Interviewer: The target is an ESAT-6-like protein from Mycobacteriaceae, with this sequence: MGKTRIDVAGVQGVAGEFDSIAGELQKAIEQLRGLSFGGASAGRWHTAKGDAVMSGLREVVTHLEDWYRTNAVIAEQLRATAQRYAETEAKSTEQVTRVYG

The starting minibinder has this sequence: MDVKEVKKAFADNVKNIEKAFPSFKDFMDEADEAGGDVLDELARIYKLLKKAQKRADIVVTKLVKELKKEKK

Folding the sequences together gives this model.
Amino acid sequence: MGKTRIDVAGVQGVAGEFDSIAGELQKAIEQLRGLSFGGASAGRWHTAKGDAVMSGLREVVTHLEDWYRTNAVIAEQLRATAQRYAETEAKSTEQVTRVYG
Amino acid sequence: MDVKEVKKAFADNVKNIEKAFPSFKDFMDEADEAGGDVLDELARIYKLLKKAQKRADIVVTKLVKELKKEKK
């Protein structure tokens, strides 16, 4: 017989952690893109070998943006879950309050 | 919303992590072969990403424990 309840504040905290991770990923992506525009040795990147390196950089950024996006999706789904549990609890509290009238 | 939908989101997240790190290592090798003057910056960024992965593991563990409580 289950009597465990999900901790709404705990789930919201986990959603915040995924948002924080997404923020760290954005910083990493920004730093990598900085290499693309000015952080790299300018003369080195205009060669055929430089073109291959820039293609690899784009691939890395694509995968990091996908990772970023799935963190955002998780945070959104966890918040939606927390809201549903909060709504159920509010309805239960309202019913108890009416009885104490 | 239930555990099944959350599990799918985590599976997608794991797939993206599994793509990102080999891709980053390949890029570091390629940049090194091309002249390598950004390797210190790339190593710093790699360390940041590993830290994010470790945080994700901790957070997932916490959430799994909370979801198992719900199923009882």

Designer: Every structure and every change in binding here comes from a computational model assessing predicted interfaces, not from measurement.

Interviewer: Does binding get worse or better with Glu30Arg/Leu63Phe in the binder?

Designer: Better, most likely, so both mutations are kept and this variant becomes the incumbent. On the binder's first helix, Glu30 only grazes the target's Ala52, Val53 and Gly56, whereas arginine lies against all three and hydrogen-bonds to the Ala52 backbone. On the second helix, Phe63 meets the target's Val14 and Leu78 as leucine does, with a larger nonpolar surface. Either mutation could be responsible.

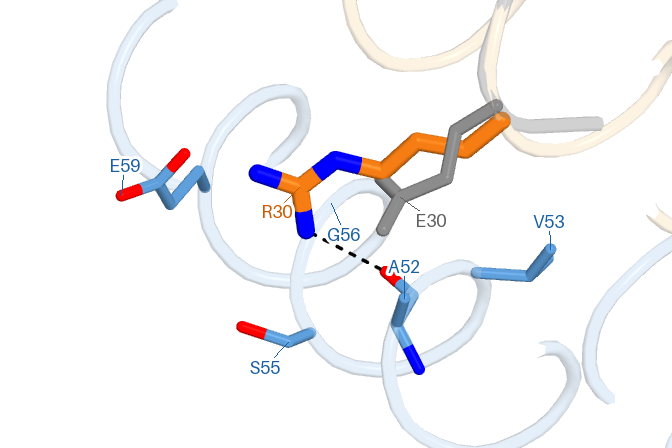
Glu30Arg beside target Ala52, Val53 and Gly56, with the old side chain gray, the new one orange and target residues blue. Only one of the repeated predictions is pictured each time, with dashes for its possible hydrogen bonds; the text counts only contacts that most of the models share.

Interviewer: Does Asn13Ser/Phe24His/Gly35Asp weaken the interaction?

Designer: Yes, the prediction is much weaker, and the incumbent stays. The variant has no reliable pose, so I can only reason from what is replaced. On the first helix, Asn13 hydrogen-bonds to the target's Thr70 and Asn71, and serine may be too short for that. Phe24 rests on the target's Leu32 and Val60, a greasy spot for a polar histidine. The binder's Gly35 makes no lasting contact, though its loop may need glycine's flexibility.

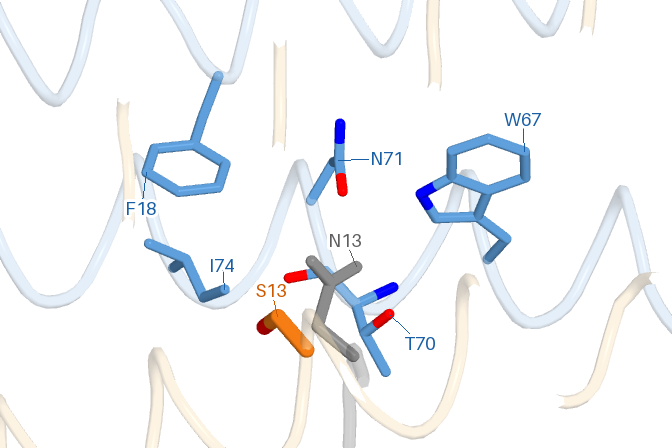
Asn13Ser, overlaid on the incumbent's pose, near target Thr70, Asn71 and Ile74.

Interviewer: What does Phe27Glu/Leu42Tyr/Val59Met do to affinity?

Designer: It lowers predicted affinity sharply, so we keep none of it. The binder's Phe27 covers the target's Val53, Gly56, Leu57 and Val60, but glutamate holds only Gly56 and Val60. A charge on that nonpolar patch is my main suspect. On the second helix, Tyr42 reaches beyond the target's Leu35 to Leu32 and Leu57, and Met59 keeps valine's partners. The binder's Arg30 also loses its hydrogen bond.

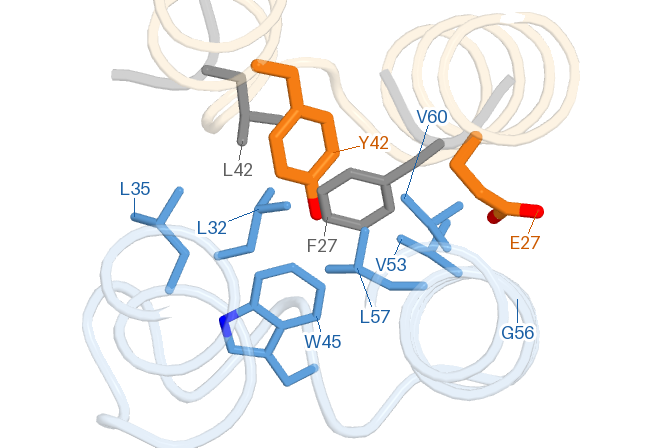
Phe27Glu and Leu42Tyr among target Leu32, Leu35, Val53, Leu57 and Val60.

Interviewer: Is binding better or worse with Val6Ser/Ala31Trp?

Designer: Far worse, most likely, and the incumbent stands. Both original residues, on the first helix, make only glancing contact: Val6 with the target's Gln77, Leu78 and Thr81, and Ala31 with its Val53. Tryptophan may not fit, and serine gives up nonpolar surface, but the model cannot place this variant with confidence, so both are guesses.

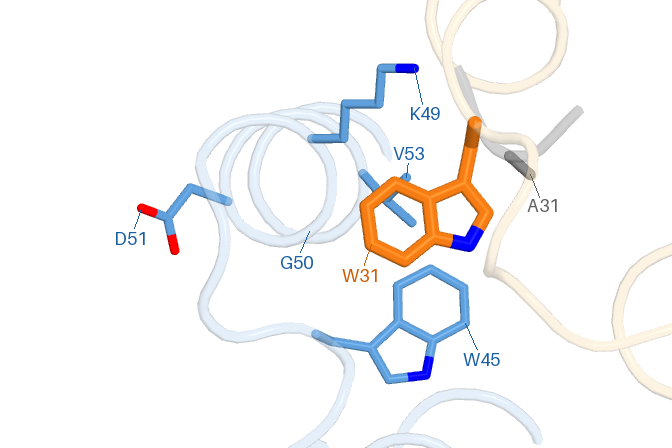
Ala31Trp, overlaid on the incumbent's pose, near target Trp45, Lys49 and Val53.

Interviewer: Does Phe10Ala/Asp12Glu/Glu41Asp weaken the interaction?

Designer: Yes, in the model it does, and the variant is dropped. Phe10, on the binder's first helix, sits against the target's Phe18 and Ile74, while alanine just brushes Ile74. Glu12 gets closer to the target's Thr70, and Asp41 stays on its Leu35. The missing ring seems the likeliest cause, since it would leave hydrophobic surface uncovered.

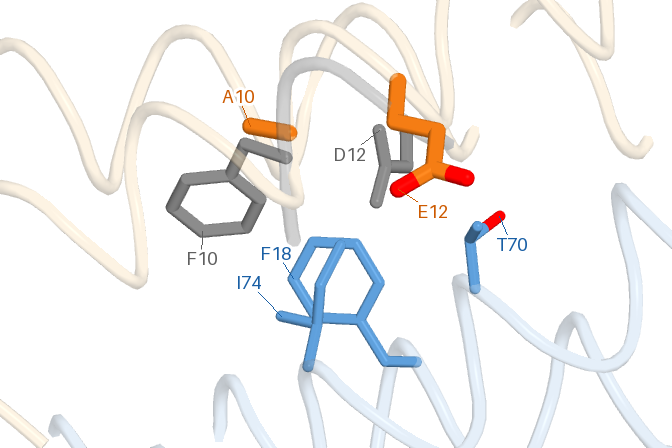
Phe10Ala and Asp12Glu beside target Phe18, Thr70 and Ile74.

Interviewer: What does Val6Phe/Ala9Leu/Phe27Leu do to affinity?

Designer: It raises predicted affinity, and all three mutations pass into the new incumbent. Phe6 settles onto the target's Gln77, Leu78 and Thr81, which valine hardly reaches. Leu9, a turn along, makes firm contact with the target's Val73 and Ile74 and adds Gln77. Leu27 gives up the target's Val53 but keeps Gly56, Leu57 and Val60, and unlike glutamate it is nonpolar. I suspect the fuller packing at the start of the helix, though no mutation is tested alone.

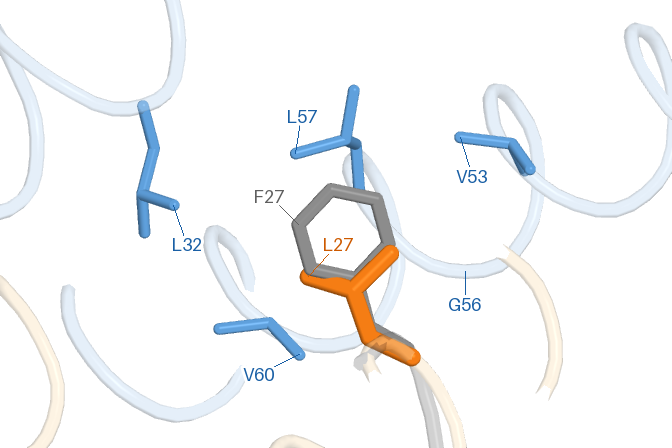
Phe27Leu beside target Val53, Gly56, Leu57 and Val60.

Interviewer: Does binding get worse or better with Arg44His/Ile45Leu?

Designer: Most likely neither, so the incumbent stays. On the binder's second helix, His44 loses arginine's hydrogen bond to the target's Gln31, while Leu45 meets the target's Ala28, Gln31 and Leu32 just as isoleucine does. That bond appears dispensable.

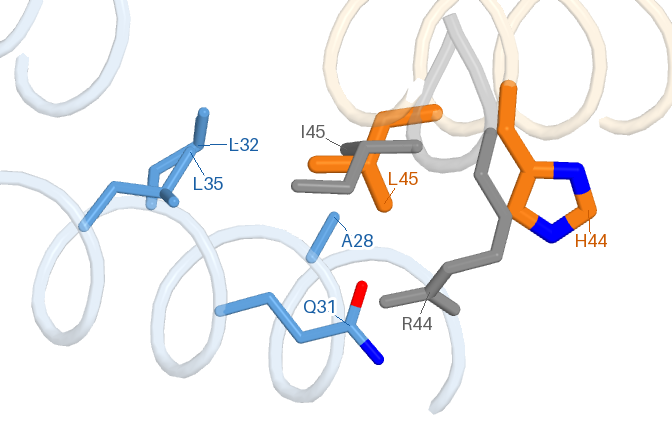
Ile45Leu and Arg44His near target Ala28, Gln31 and Leu32.

Interviewer: Does Asn16Gln/Val38Ile weaken the interaction?

Designer: No, the predicted interaction is essentially unaffected, and neither is adopted. Gln16, on the first helix, still leans on the target's Asp66 and Trp67 but lacks asparagine's hydrogen bonds to Thr70 and the Asp66 backbone. In the loop, Ile38 keeps the target's Leu35 and loses Trp45. Hydrogen bonds that water can replace often add little, which may apply here.

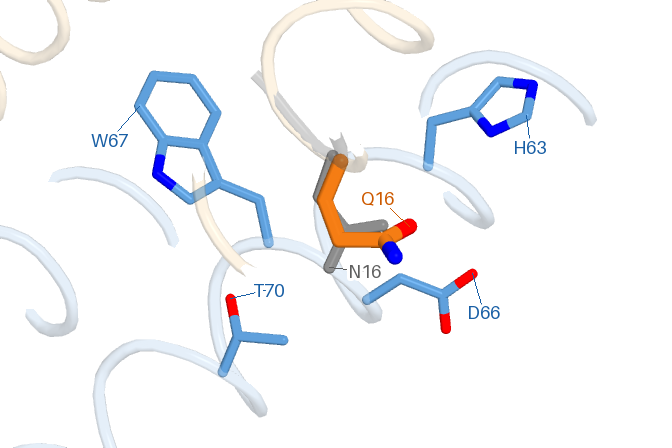
Asn16Gln beside target Asp66, Trp67 and Thr70.

Interviewer: What does Val38Ile/Arg55Lys/Glu70Leu do to affinity?

Designer: Nothing meaningful; predicted affinity holds steady, as does the incumbent. Ile38 again keeps only the target's Leu35. On the second helix, Lys55 retains arginine's hydrogen bond to the target's Ser20 and its contact with Ile21, but not the salt bridge to Glu17. The binder's Glu70 skims the target's N-terminal loop, and leucine finds no stable partner.

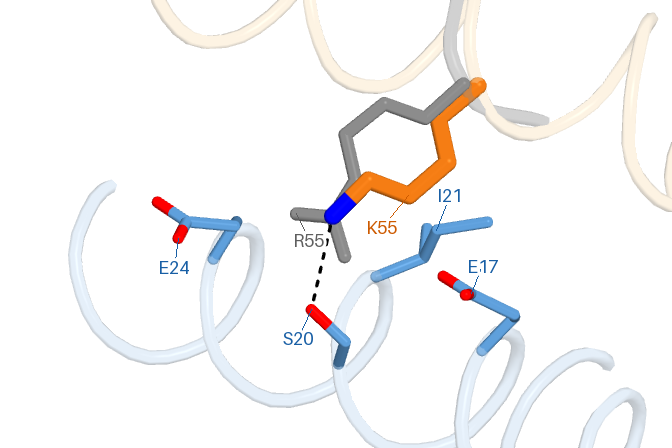
Arg55Lys near target Glu17, Ser20, Ile21 and Glu24.

Interviewer: Is binding better or worse with Phe10Tyr/Arg30Glu/Leu49Asp?

Designer: Much worse, most likely, so it is discarded. Tyr10 loses the target's Phe18 and only grazes Ile74. Glu30 trades the backbone hydrogen bond for a salt bridge to the target's Lys49. On the second helix, Asp49 leaves the target's Leu64, touches Ile21 and hydrogen-bonds to Trp67 and Asn71. The whole pose shifts. Blame is hard to assign, but the new polar contacts probably cannot repay burying a charge and losing hydrophobic packing.

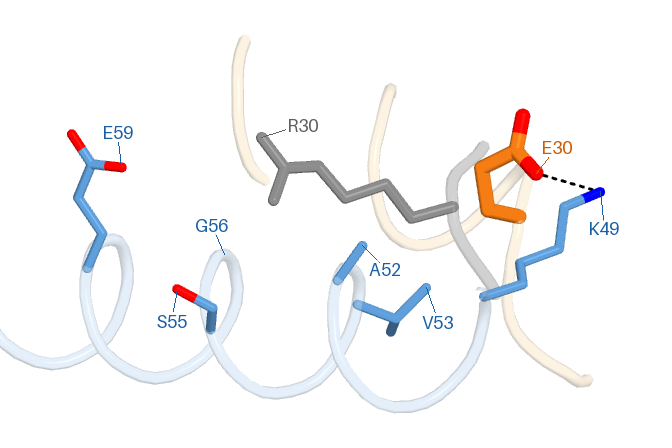
Arg30Glu near target Lys49, Ala52 and Val53.

Interviewer: Does Ile17Glu/Arg55Lys weaken the interaction?

Designer: No, the model sees essentially no difference, and the incumbent remains. Position 17 on the binder's first helix touches the target's Trp67 with either side chain, perhaps through glutamate's nonpolar stem. Lys55 forms its salt bridge with the target's Glu24 instead of Glu17.

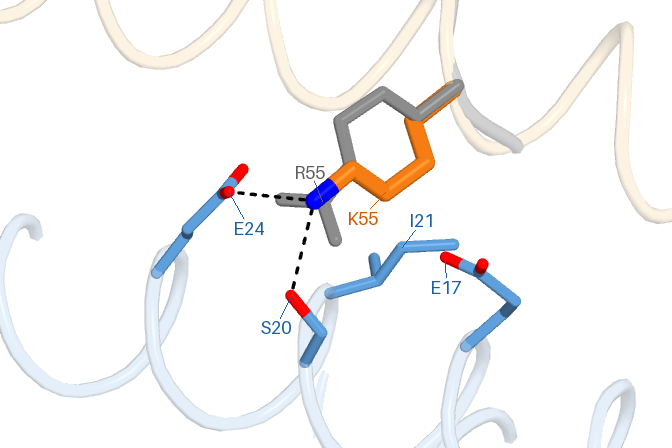
Arg55Lys between target Glu17 and Glu24, with Ser20 and Ile21.

Interviewer: What does Asn16Gln/Gln53Lys/Glu70Leu do to affinity?

Designer: Predicted affinity hardly moves, so nothing is carried forward. Gln16 again sheds its hydrogen bonds, and the binder's position 53 only skims the target's Trp67 either way. Leu70 now lies against the target's Ile6, Val11 and Tyr85, but it made no such contacts before, so I wouldn't rely on them.

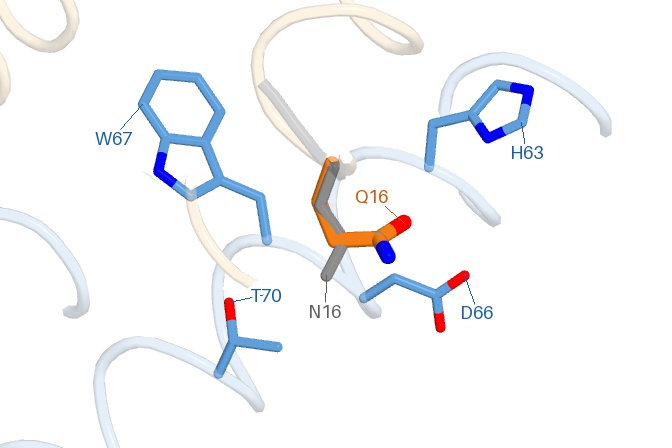
Asn16Gln near target His63, Asp66, Trp67 and Thr70.

Interviewer: Does binding get worse or better with Arg44His/Phe63Tyr/Glu66Gln?

Designer: Most likely neither, and we keep the incumbent. His44 again gives up the hydrogen bond to the target's Gln31. Tyr63 meets the target's Val14 and Leu78 as phenylalanine does, suggesting room for a hydroxyl. Nearby, the binder's Gln66 brushes the target's Asp7, where glutamate has no regular partner.

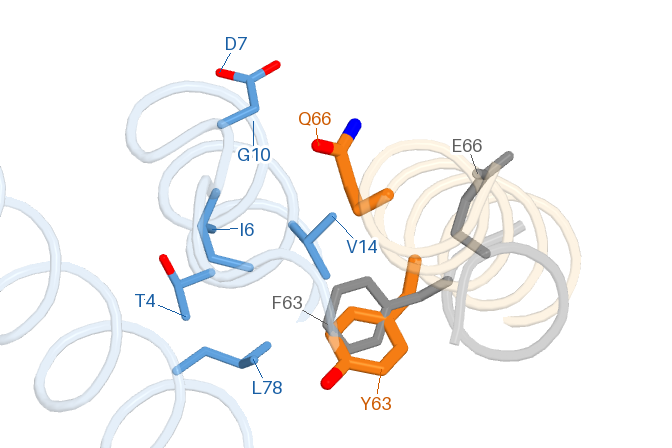
Phe63Tyr and Glu66Gln near target Asp7, Val14 and Leu78.

Interviewer: Does Asp26Lys/Arg55Lys weaken the interaction?

Designer: No, it is predicted to stay about the same, and the incumbent holds. Asp26, on the binder's first helix, sits near the like-charged Glu59 of the target, and lysine turns that into a salt bridge. Lys55 loses the bridge to the target's Glu17. The two might cancel, but Arg55Lys appears in other neutral variants too, so more likely neither bridge counts for much.

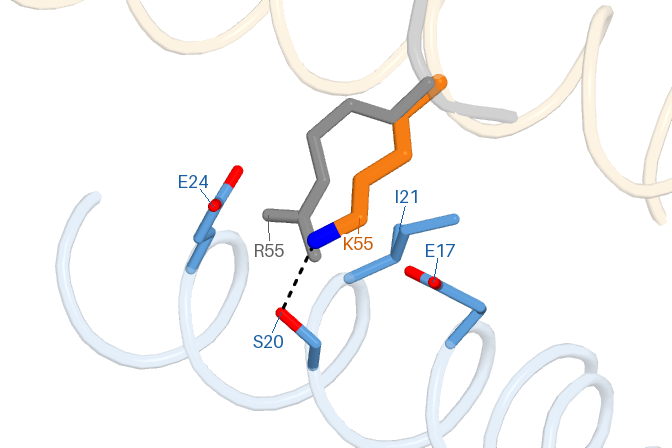
Arg55Lys beside target Glu17, Ser20 and Ile21.

Interviewer: What does Ile17Gln/Val60Met do to affinity?

Designer: Nothing meaningful in the prediction, so neither is kept. The binder's Gln17 stays on the target's Trp67, and Met60, on the second helix, reaches the target's Phe18 better than valine. Other contacts come and go, including the loss of the binder's Ala52 from Trp67, which may offset any gain.

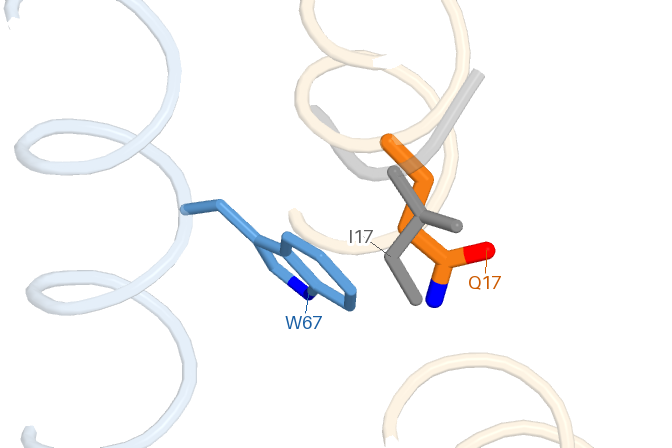
Ile17Gln against target Trp67.

Interviewer: Is binding better or worse with Ala34His/Val38Ala?

Designer: Most likely neither, leaving the incumbent in place. At the end of the first helix, His34 keeps the target's Lys49 and adds Val53, but the backbone hydrogen bond to the target's Arg44 goes. Ala38 keeps the target's Leu35 and swaps Trp45 for Phe37. These positions seem accommodating.

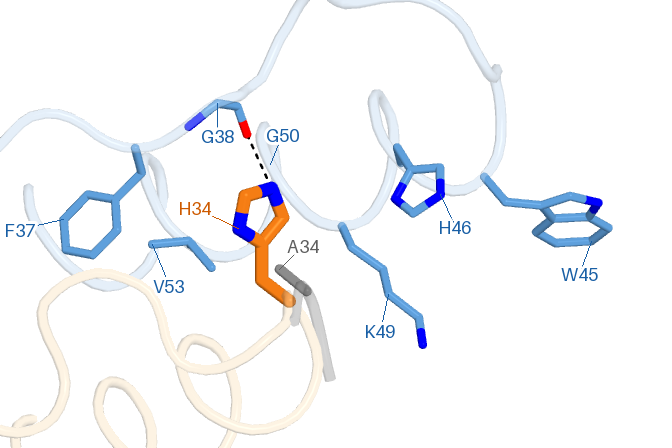
Ala34His near target Trp45, Lys49 and Val53.

Interviewer: Does Asn13His/Ile17Phe weaken the interaction?

Designer: Yes, the predicted interaction weakens, and the variant is set aside. His13 leaves the target's Thr70, keeps Ile74 and hydrogen-bonds to Trp67 and Asn71. Phe17 meets Trp67 as isoleucine does, while the binder's Ala52 loses it. Two rings may crowd that tryptophan, but the contacts don't settle the cause.

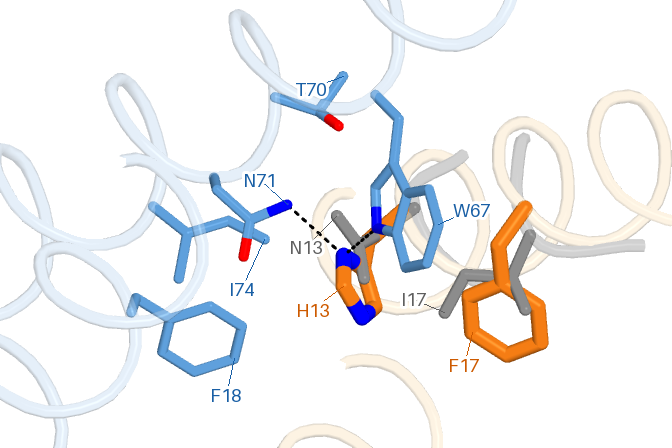
Asn13His and Ile17Phe around target Trp67, Thr70, Asn71 and Ile74.

Interviewer: Which design comes out best overall?

Designer: The incumbent, carrying Val6Phe/Ala9Leu/Phe27Leu/Glu30Arg/Leu63Phe. It is predicted to bind better than the starting design, with a confidently modelled interface.

Its sequence is: MDVKEFKKLFADNVKNIEKAFPSFKDLMDRADEAGGDVLDELARIYKLLKKAQKRADIVVTKFVKELKKEKK

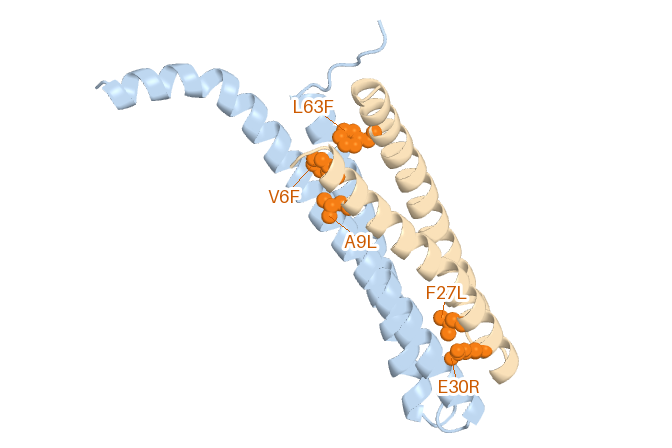
The final complex, with the target pale blue, the binder pale orange and side chains that differ from the start as orange spheres.

Interviewer: So what does this target want from a binder?

Designer: The predictions favor nonpolar coverage along its helices, with the caution that these mutations all come in groups. At one end, that means the binder's Phe6, Leu9 and Phe10 over the target's Phe18 and its stretch from Val73 to Thr81, plus a ring at binder position 63 against the target's Val14 and Leu78. Further along, they favor hydrophobic side chains at binder positions 24, 27 and 49, facing the target's Leu32, Leu57, Val60 and Leu64. Among polar residues, they favor the binder's Asn13 by the target's Thr70, and its Arg30 reaching the backbone of the target's Ala52.

Binder positions 16, 34, 38, 44, 55 and 70 tolerate the substitutions tried, and adding or moving salt bridges brings no predicted gain. The things to avoid, judging from the variants that fare worse, are charge at binder positions 27 and 49, replacing Phe10 or Phe24, serine at 6 or 13, great bulk at 31, and rings at both 13 and 17.